Interviewer: The target is a DUF3253 domain-containing protein from Alphaproteobacteria.

Target sequence: MADGSKTECRTPTPGRDGATRIPTWKFDALRAAILDAVGAAGGTGLPFADLPAEVATRLDDTLRAKLGSVSWHTTTVKLELEVRGELARLPGSGPQRLVLA

Starting nanobody: EVQLVESGGGLVQPGGSLRLSCAASGRTDSIFYMAWYRQAPGKGRELVAGISSFGRTKYADSVKGRFTISRDNAKNTLYLQMNSLRPEDTAVYYCAASSRALAPDRAVLTEEYDYWGQGTLVTVSS

Co-folded model of the target and the binder:
């Protein structure tokens, strides 16, 4: 088993360089599910409030059993994807909506 | 680097069927979206069908109900089952892959795909 690597998950918040590190296999699975869920919504964007549920539908039972909190991991990885420029927020004053960058 | 190799093309009569395969090798862990494109003589490349790593599909209107895209992520292989073939389906068929998850309006843009195969010829003729 060569799955001991970890991936740094940053936040877009200025001022702290500290980051959460999660196993790379978790990061890769969540990244793929997040990007597919947001991509399916197209240009109108996916409400962030809906993201954990959409991600959950894309995870098989084995991964769900090993993952722990879907909501926590979804948020953790989503923030890193914003830092990387893979996700963007639609402009506006309403609830956050996500699009592919 | 990712390499894509198509196979399964050939000569078939109208109404016949073919199954195309595309084997992906190399750094395939970064591939999120795969597609079949085709190019008939004198025409540009057009999307036939696309599929995300989670099975979300898109088809060109001209092939809906006749063609089925699928992928086997464990084998890194993309498939196109082509039924009820018509002479206008004659083209070189290309496998394409993108490192980006593509929304439906982006899947039709050739510039969104990072990797391309060399193509396999499908000829539909009596």
């Amino acid at each position: 088993m060569a799955d001991g690597s970890k991936t740094e998950c940053r936040t877009p918040t200025p001022g702290r360089d500290g980051a959460t590190r999660i196993p790379t296999w978790k990061f890769d699975a969540l990244r793929a599910a997040i990007l597919d869920a947001v991509g399916a919504a197209g240009g109108t964007g996916l409400p962030f409030a809906d993201l954990p549920a959409e991600v959950a539908t894309r995870l098989d039972d084995t991964l769900r059993a090993k993952l722990g909190s879907v909501s926590w991991h979804t948020t953790t990885v989503k923030l890193e994807l914003e830092v990387r420029g893979e996700l963007a927020r639609l402009p506006g004053s309403g609830p956050q909506r996500l699009v592919l960058a | 680097e990712v390499q894509l190799v198509e196979s399964g093309g050939g000569l078939v009569q109208p109404g016949g069927s073919l199954r195309l395969s595309c084997a992906a090798s190399g750094r395939t862990d970064s591939i999120f979206y795969m597609a079949w494109y085709r190019q008939a003589p004198g025409k540009g490349r057009e999307l036939v069908a696309g599929i995300s790593s989670f099975g979300r599909t898109k088809y060109a209107d001209s092939v809906k109900g006749r063609f089925t895209i699928s992928r086997d992520n464990a084998k890194n292989t993309l498939y196109l089952q082509m039924n009820s073939l018509r002479p206008e389906d004659t083209a070189v068929y290309y496998c394409a892959a993108s490192s980006r998850a593509l929304a439906p309006d982006r899947a039709v843009l050739t510039e969104e795909y990072d990797y391309w195969g060399q193509g396999t010829l499908v000829t539909v003729s009596s």

Designer: Every structure and change in binding here is predicted, not measured.

Interviewer: Numbering each chain sequentially, the binder's Phe32 sits in CDR1, against the target's Arg31 and Ala32. True or false: F32L would boost affinity.

Designer: True, predicted affinity goes up, and this design becomes the parent. Leu32 only grazes the target's Arg31, Ala32 and Leu35, while the binder's Arg106 gains a hydrogen bond to the backbone of the target's Ala101. The benefit may come from that distant adjustment, since the local contacts don't explain it.

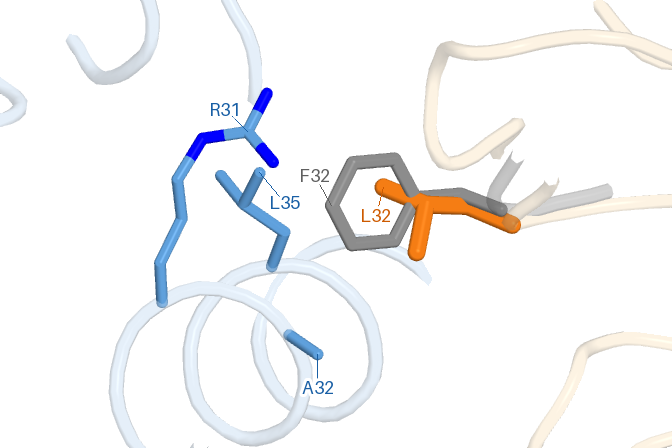
F32L, with the old side chain gray, the new one orange, and the target's Arg31, Ala32 and Leu35 blue. Here and below, any dashes link polar atoms that lie close in one sampled model; the text goes by what most predictions agree on, which may be fewer bonds.

Interviewer: In CDR2, the binder's Phe54 lies across the target's Ala32, Ala33, Asp36 and Arg58. Would F54L strengthen the grip?

Designer: No, the predicted grip is far weaker, so the parent stays. The binder can no longer be placed reliably on the target. Leucine is hydrophobic too, but it probably cannot cover this helical surface as a broad, flat ring does.

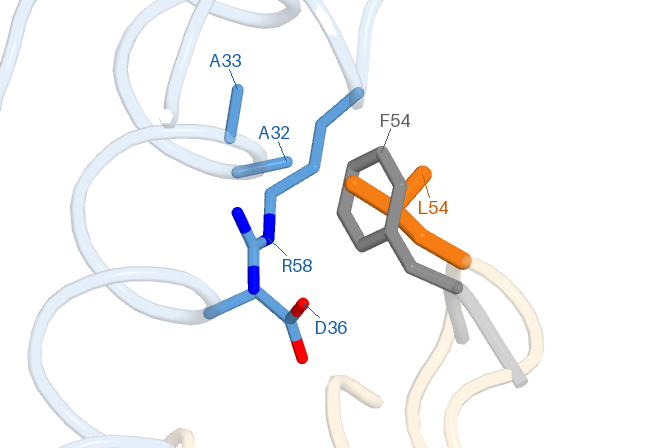
F54L beside the target's Ala32, Ala33, Asp36 and Arg58.

Interviewer: Ser52, in the same binder loop, hydrogen bonds to the target's Asp36. Help me understand how S52M affects recognition.

Designer: Predicted recognition suffers badly, with no dependable bound arrangement. Methionine removes the hydroxyl that pairs with the carboxylate, and its longer chain may not fit where serine does.

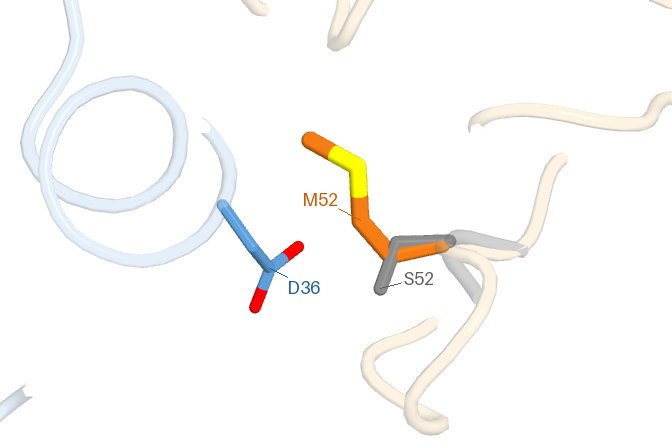
S52M laid onto the parent's pose, with the target's Asp36.

Interviewer: The binder's Ala103, in CDR3, rests on the target's Gly39. Predict the direction in which A103H shifts affinity.

Designer: Downward; computed affinity drops steeply, and the complex is too uncertain to read contacts from. Glycine has no side chain, so a methyl group can approach the target's backbone closely. A histidine ring probably prevents that approach.

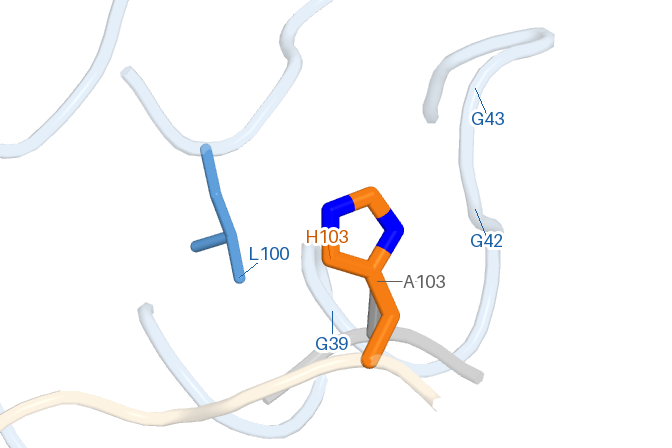
A103H near the target's Gly39, Gly42, Gly43 and Leu100.

Interviewer: True or false: F54I, replacing the binder's ring over the target's Ala32, Ala33, Asp36 and Arg58, would raise affinity.

Designer: False; predicted affinity goes far down, and no convincing complex forms in the model. Isoleucine branches closer to the backbone than leucine, yet fares badly too. That suggests the site needs the ring's size and shape as well as its hydrophobicity.

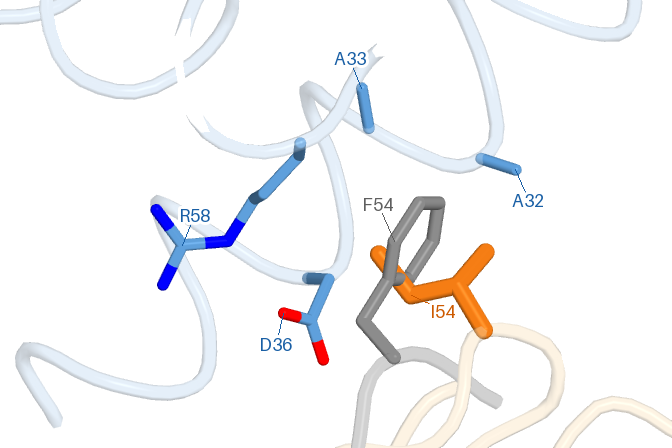
F54I with the target's Ala32, Ala33, Asp36 and Arg58.

Interviewer: The target patch under that ring includes the positively charged Arg58. Would F54E tighten the binder's hold?

Designer: No, the modelled hold weakens greatly, leaving the binder's position unresolved. Glutamate could in principle pair with arginine, but here it would also approach the target's negative Asp36. Like leucine and isoleucine, it gives up the aromatic face, which is probably the shared problem.

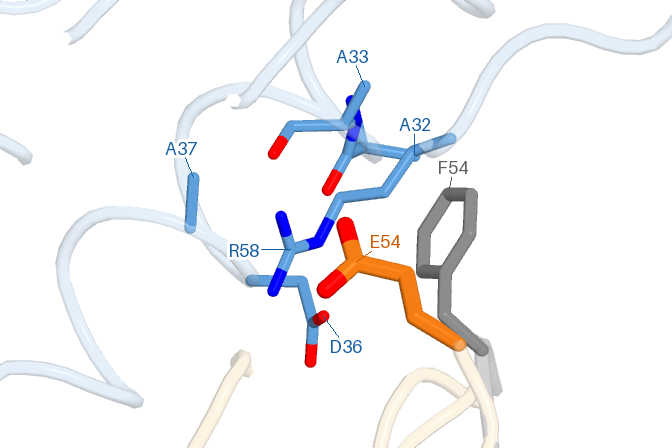
F54E laid onto the parent's pose, with the target's Ala32, Ala33, Asp36, Ala37 and Arg58.

Interviewer: The binder's Pro104, in CDR3, just brushes the target's Gly39. What does P104T do to recognition?

Designer: Recognition is predicted to improve, and this becomes the parent, carrying F32L+P104T. Thr104 makes a backbone-to-backbone hydrogen bond with the target's Gly39. The binder's Asp105 also gains a hydrogen bond to the backbone of the target's Gly43, while the bond from its Arg106 to the target's Ala101 disappears. Proline has no backbone NH and restricts the chain's shape, so replacing it plausibly lets the loop align with the target's backbone.

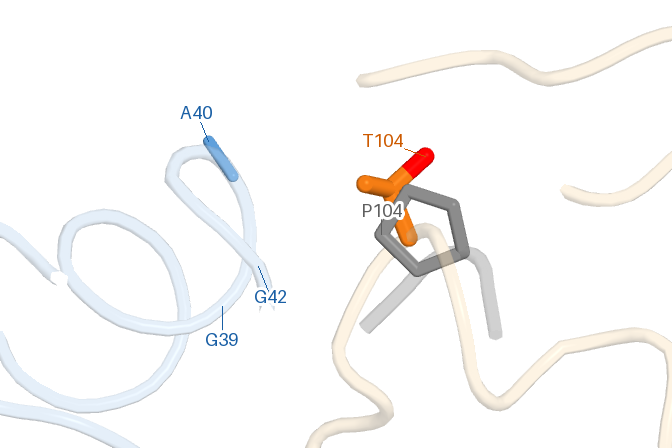
P104T beside the target's Gly39, Ala40 and Gly42.

Interviewer: The binder's Asp105 now leans on the target's Gly42 as well as bonding to Gly43. Which way does D105V shift affinity?

Designer: Downward; expected affinity falls sharply. The binder shifts position, and Val105 makes only glancing contact with the target's Leu100. The binder's Ala103 also loses its packing against the target's Gly39, and Thr104 its hydrogen bond there. Valine's side chain cannot hydrogen bond, so I infer that aspartate helps fasten this whole stretch to the target's loop.

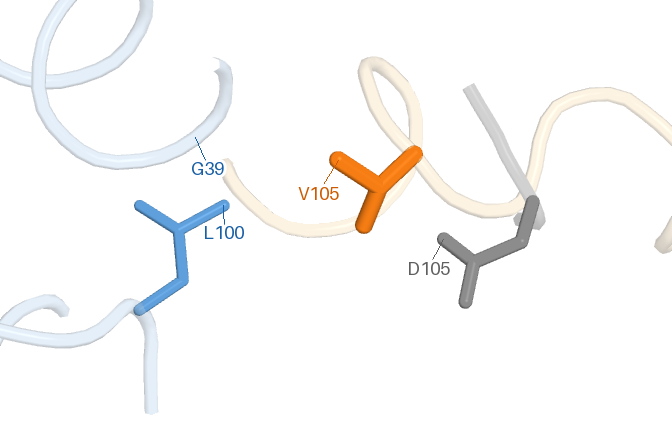
D105V, with the parent laid onto the new pose, near the target's Gly39 and Leu100.

Interviewer: The binder's Arg56, in CDR2, forms a salt bridge with the target's Asp36 and lies against Ala40, while the binder's Ala103 meets the target's Gly39. True or false: R56Y+A103R would boost affinity.

Designer: False; computed affinity is far lower, with no trustworthy placement of the binder. Tyrosine cannot make the salt bridge, and arginine at 103 probably crowds a close contact. Either could be enough, and this design doesn't separate them.

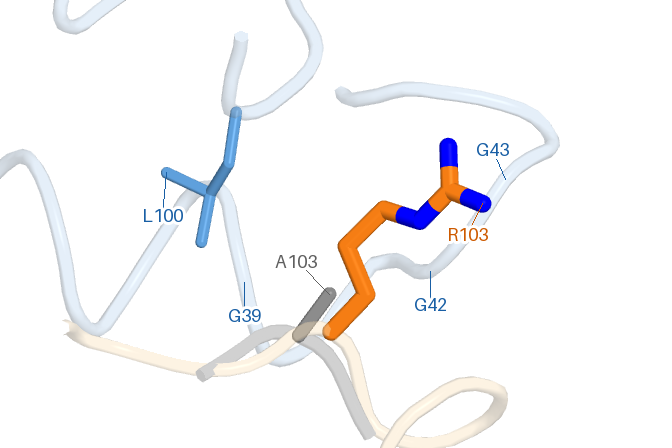
A103R near the target's Gly39, Gly42, Gly43 and Leu100.

Interviewer: In the current parent, neither Leu32 in CDR1 nor Ser53 in CDR2 keeps a consistent contact with the target. Would L32F+S53L strengthen the grip?

Designer: Yes, predicted binding strengthens greatly, and this is the new parent. The restored Phe32 settles against the target's Ala32 and Asp36, while Leu53 has no lasting target contact. The ring may cover the helix better, and leucine may help shape CDR2, but neither mutation can take the credit alone. Since F32L is favorable in the starting sequence, phenylalanine is not simply the better residue in every setting.

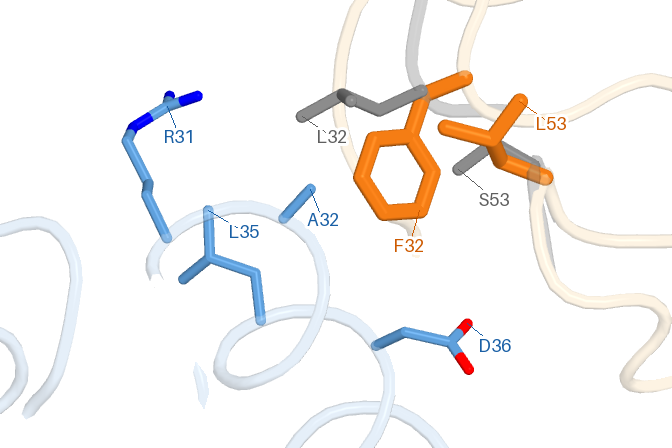
L32F+S53L with the target's Arg31, Ala32, Leu35 and Asp36.

Interviewer: The binder's Leu102, in CDR3, lightly touches the target's Gly39 and Leu100. I wonder how L102F affects recognition.

Designer: It suffers severely in the prediction. Phe102 makes the same faint contacts, but the binder's Ala103 comes off the target's Gly39, and its Asp105 loses hold of the target's Gly42 and Gly43. The larger ring seems to displace the loop while adding no useful packing.

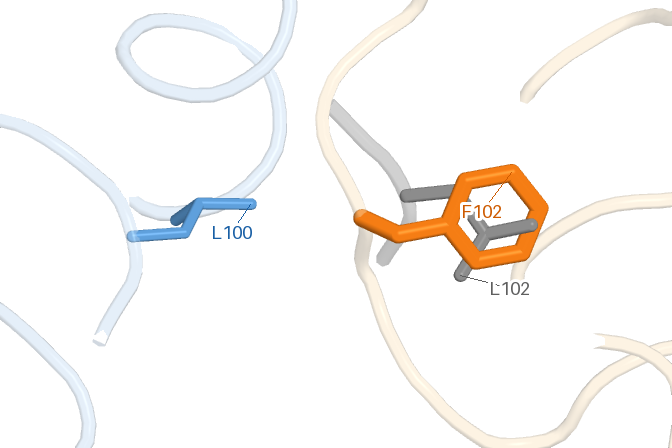
L102F beside the target's Leu100.

Interviewer: S52L replaces the binder's serine that hydrogen bonds to the target's Asp36. Predict which way affinity moves.

Designer: Downward; a large drop is expected, and the model finds no reliable way to seat the binder. Leucine, like methionine, adds bulk and removes the hydroxyl. Both results point to a small polar residue here, though they can't distinguish crowding from the missing bond.

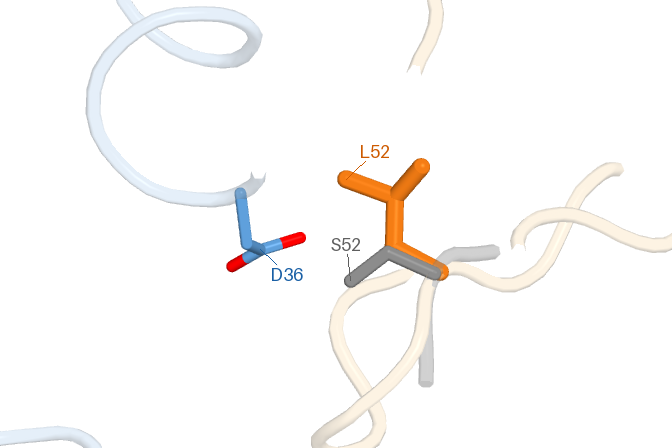
S52L next to the target's Asp36.

Interviewer: True or false: A103L, enlarging the binder's side chain against the target's Gly39, would increase affinity.

Designer: False; predicted affinity plunges, and the bound geometry is unclear. Leucine keeps alanine's nonpolar character, so together with the histidine result, this suggests that room is the limitation.

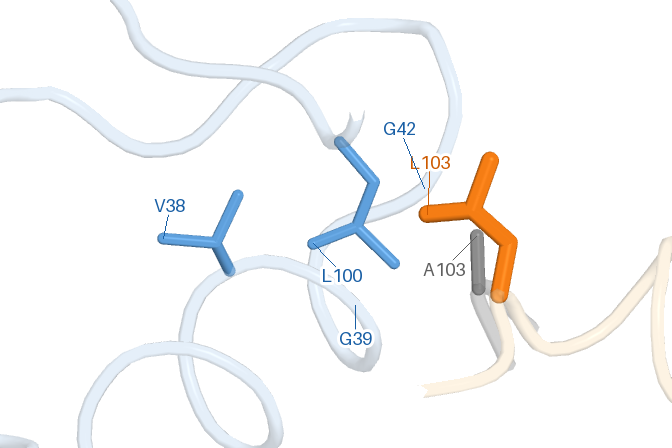
A103L among the target's Val38, Gly39, Gly42 and Leu100.

Interviewer: At that same contact with the target's Gly39, would A103D give a firmer grip?

Designer: No, the computed grip weakens, though less drastically than with histidine or leucine. Asp103 fits against the target's Gly39 and Leu100. However, the binder's Thr104 loses its backbone bond to the target's Gly39, and its Asp105 lets go of the target's Gly42 and Gly43. This shorter side chain can apparently be accommodated, but at its neighbors' expense.

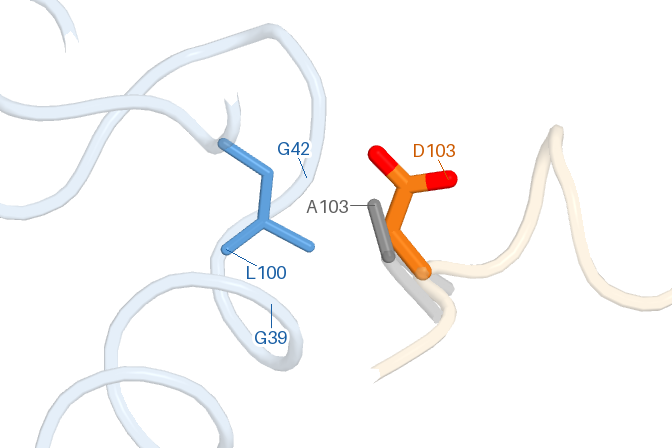
A103D with the target's Gly39, Gly42 and Leu100.

Interviewer: The binder's Phe32 rests on the target's Ala32 and Asp36. Its Arg56 pairs with the target's Asp36 and contacts Ala40, but sits near the target's Arg58, a like charge. How does F32M+R56S affect recognition?

Designer: Modelled recognition is much poorer. Met32 keeps only the contact with the target's Ala32, and Ser56 scarcely reaches the target's Asp36, Ala40 and Arg58. The binder's Asp105 also separates from the target's Gly42 and Gly43. Losing the salt bridge is a plausible cause, but the methionine may contribute.

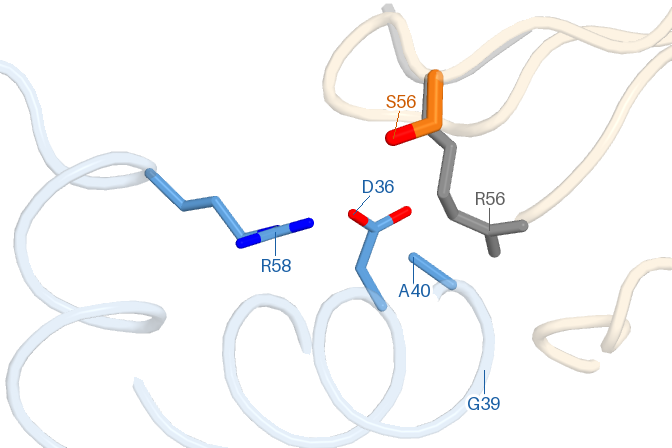
R56S near the target's Asp36, Gly39, Ala40 and Arg58.

Interviewer: R56L alone puts a neutral binder side chain where arginine meets the target's Asp36 and Ala40, close to Arg58. In which direction does affinity go?

Designer: Downward, by a wide predicted margin. Leu56 only skims those target residues. The binder's Phe32 also loses contact with the target's Asp36, and its Ala103 with the target's Gly39. Arginine's salt bridge and reach appear to be worth much more than any relief from charge repulsion.

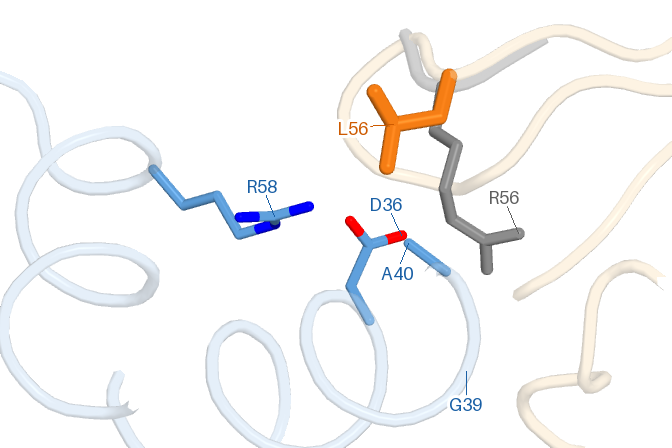
R56L beside the target's Asp36, Gly39, Ala40 and Arg58.

Interviewer: R56K+A103W changes the binder's salt-bridge partner for the target's Asp36 and its alanine against the target's Gly39. True or false: affinity would rise.

Designer: False; predicted affinity goes down heavily, and no credible bound structure emerges. Tryptophan is probably too large, in keeping with the other replacements at 103. Lysine retains the positive charge, but this pairing cannot tell us whether it could stand in for arginine.

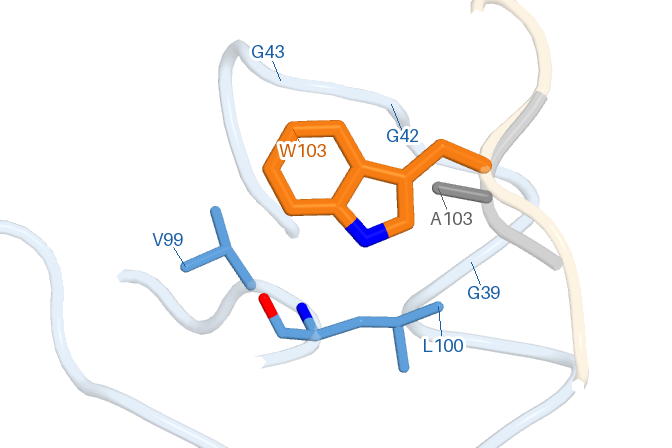
A103W near the target's Gly39, Gly42, Gly43, Val99 and Leu100.

Interviewer: Which design ranks best overall?

Designer: The one carrying S53L+P104T relative to the start, with position 32 back at phenylalanine. Its predicted binding is far better than the starting nanobody's, and its interface is modelled with confidence.

Its sequence: EVQLVESGGGLVQPGGSLRLSCAASGRTDSIFYMAWYRQAPGKGRELVAGISLFGRTKYADSVKGRFTISRDNAKNTLYLQMNSLRPEDTAVYYCAASSRALATDRAVLTEEYDYWGQGTLVTVSS

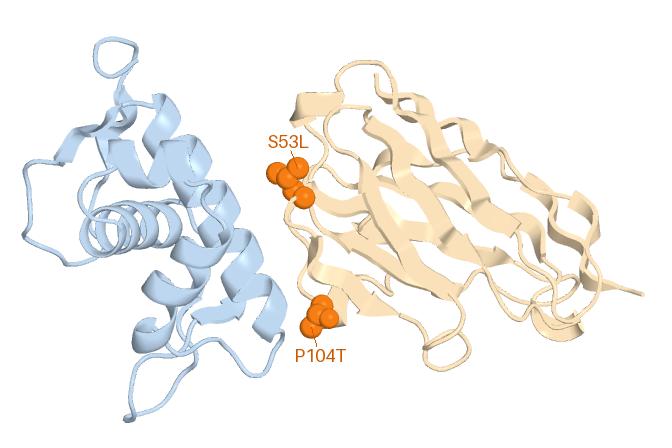
The whole final complex, with the target pale blue, the binder pale orange, and the side chains changed by S53L+P104T as orange spheres.

Interviewer: What does this target want from a binder?

Designer: The predictions favor a CDR2 built around the target's Asp36 and its helix. That means a small hydrogen-bonding side chain at binder position 52, an aromatic ring at 54 over the target's Ala32 and Ala33, and arginine at 56 for the salt bridge. The binder's Phe32 adds packing on that helix, and its Ala101 meets the target's Leu35. The binder's Leu53 belongs to the best combination, though its own contribution is unresolved.

In CDR3, they favor a close fit to the target's glycine-rich stretch: alanine at 103 against Gly39, a residue such as threonine at 104 whose backbone can bond to that glycine, and aspartate at 105 reaching the target's Gly42 and Gly43.

On the binder, they argue against bulky nonpolar residues at 52, aliphatic or acidic replacements at 54, losing the charge at 56, enlarging 102 or 103, and valine at 105. Added bulk in this part of CDR3 tends to cost the contacts its neighbors make with the target's backbone.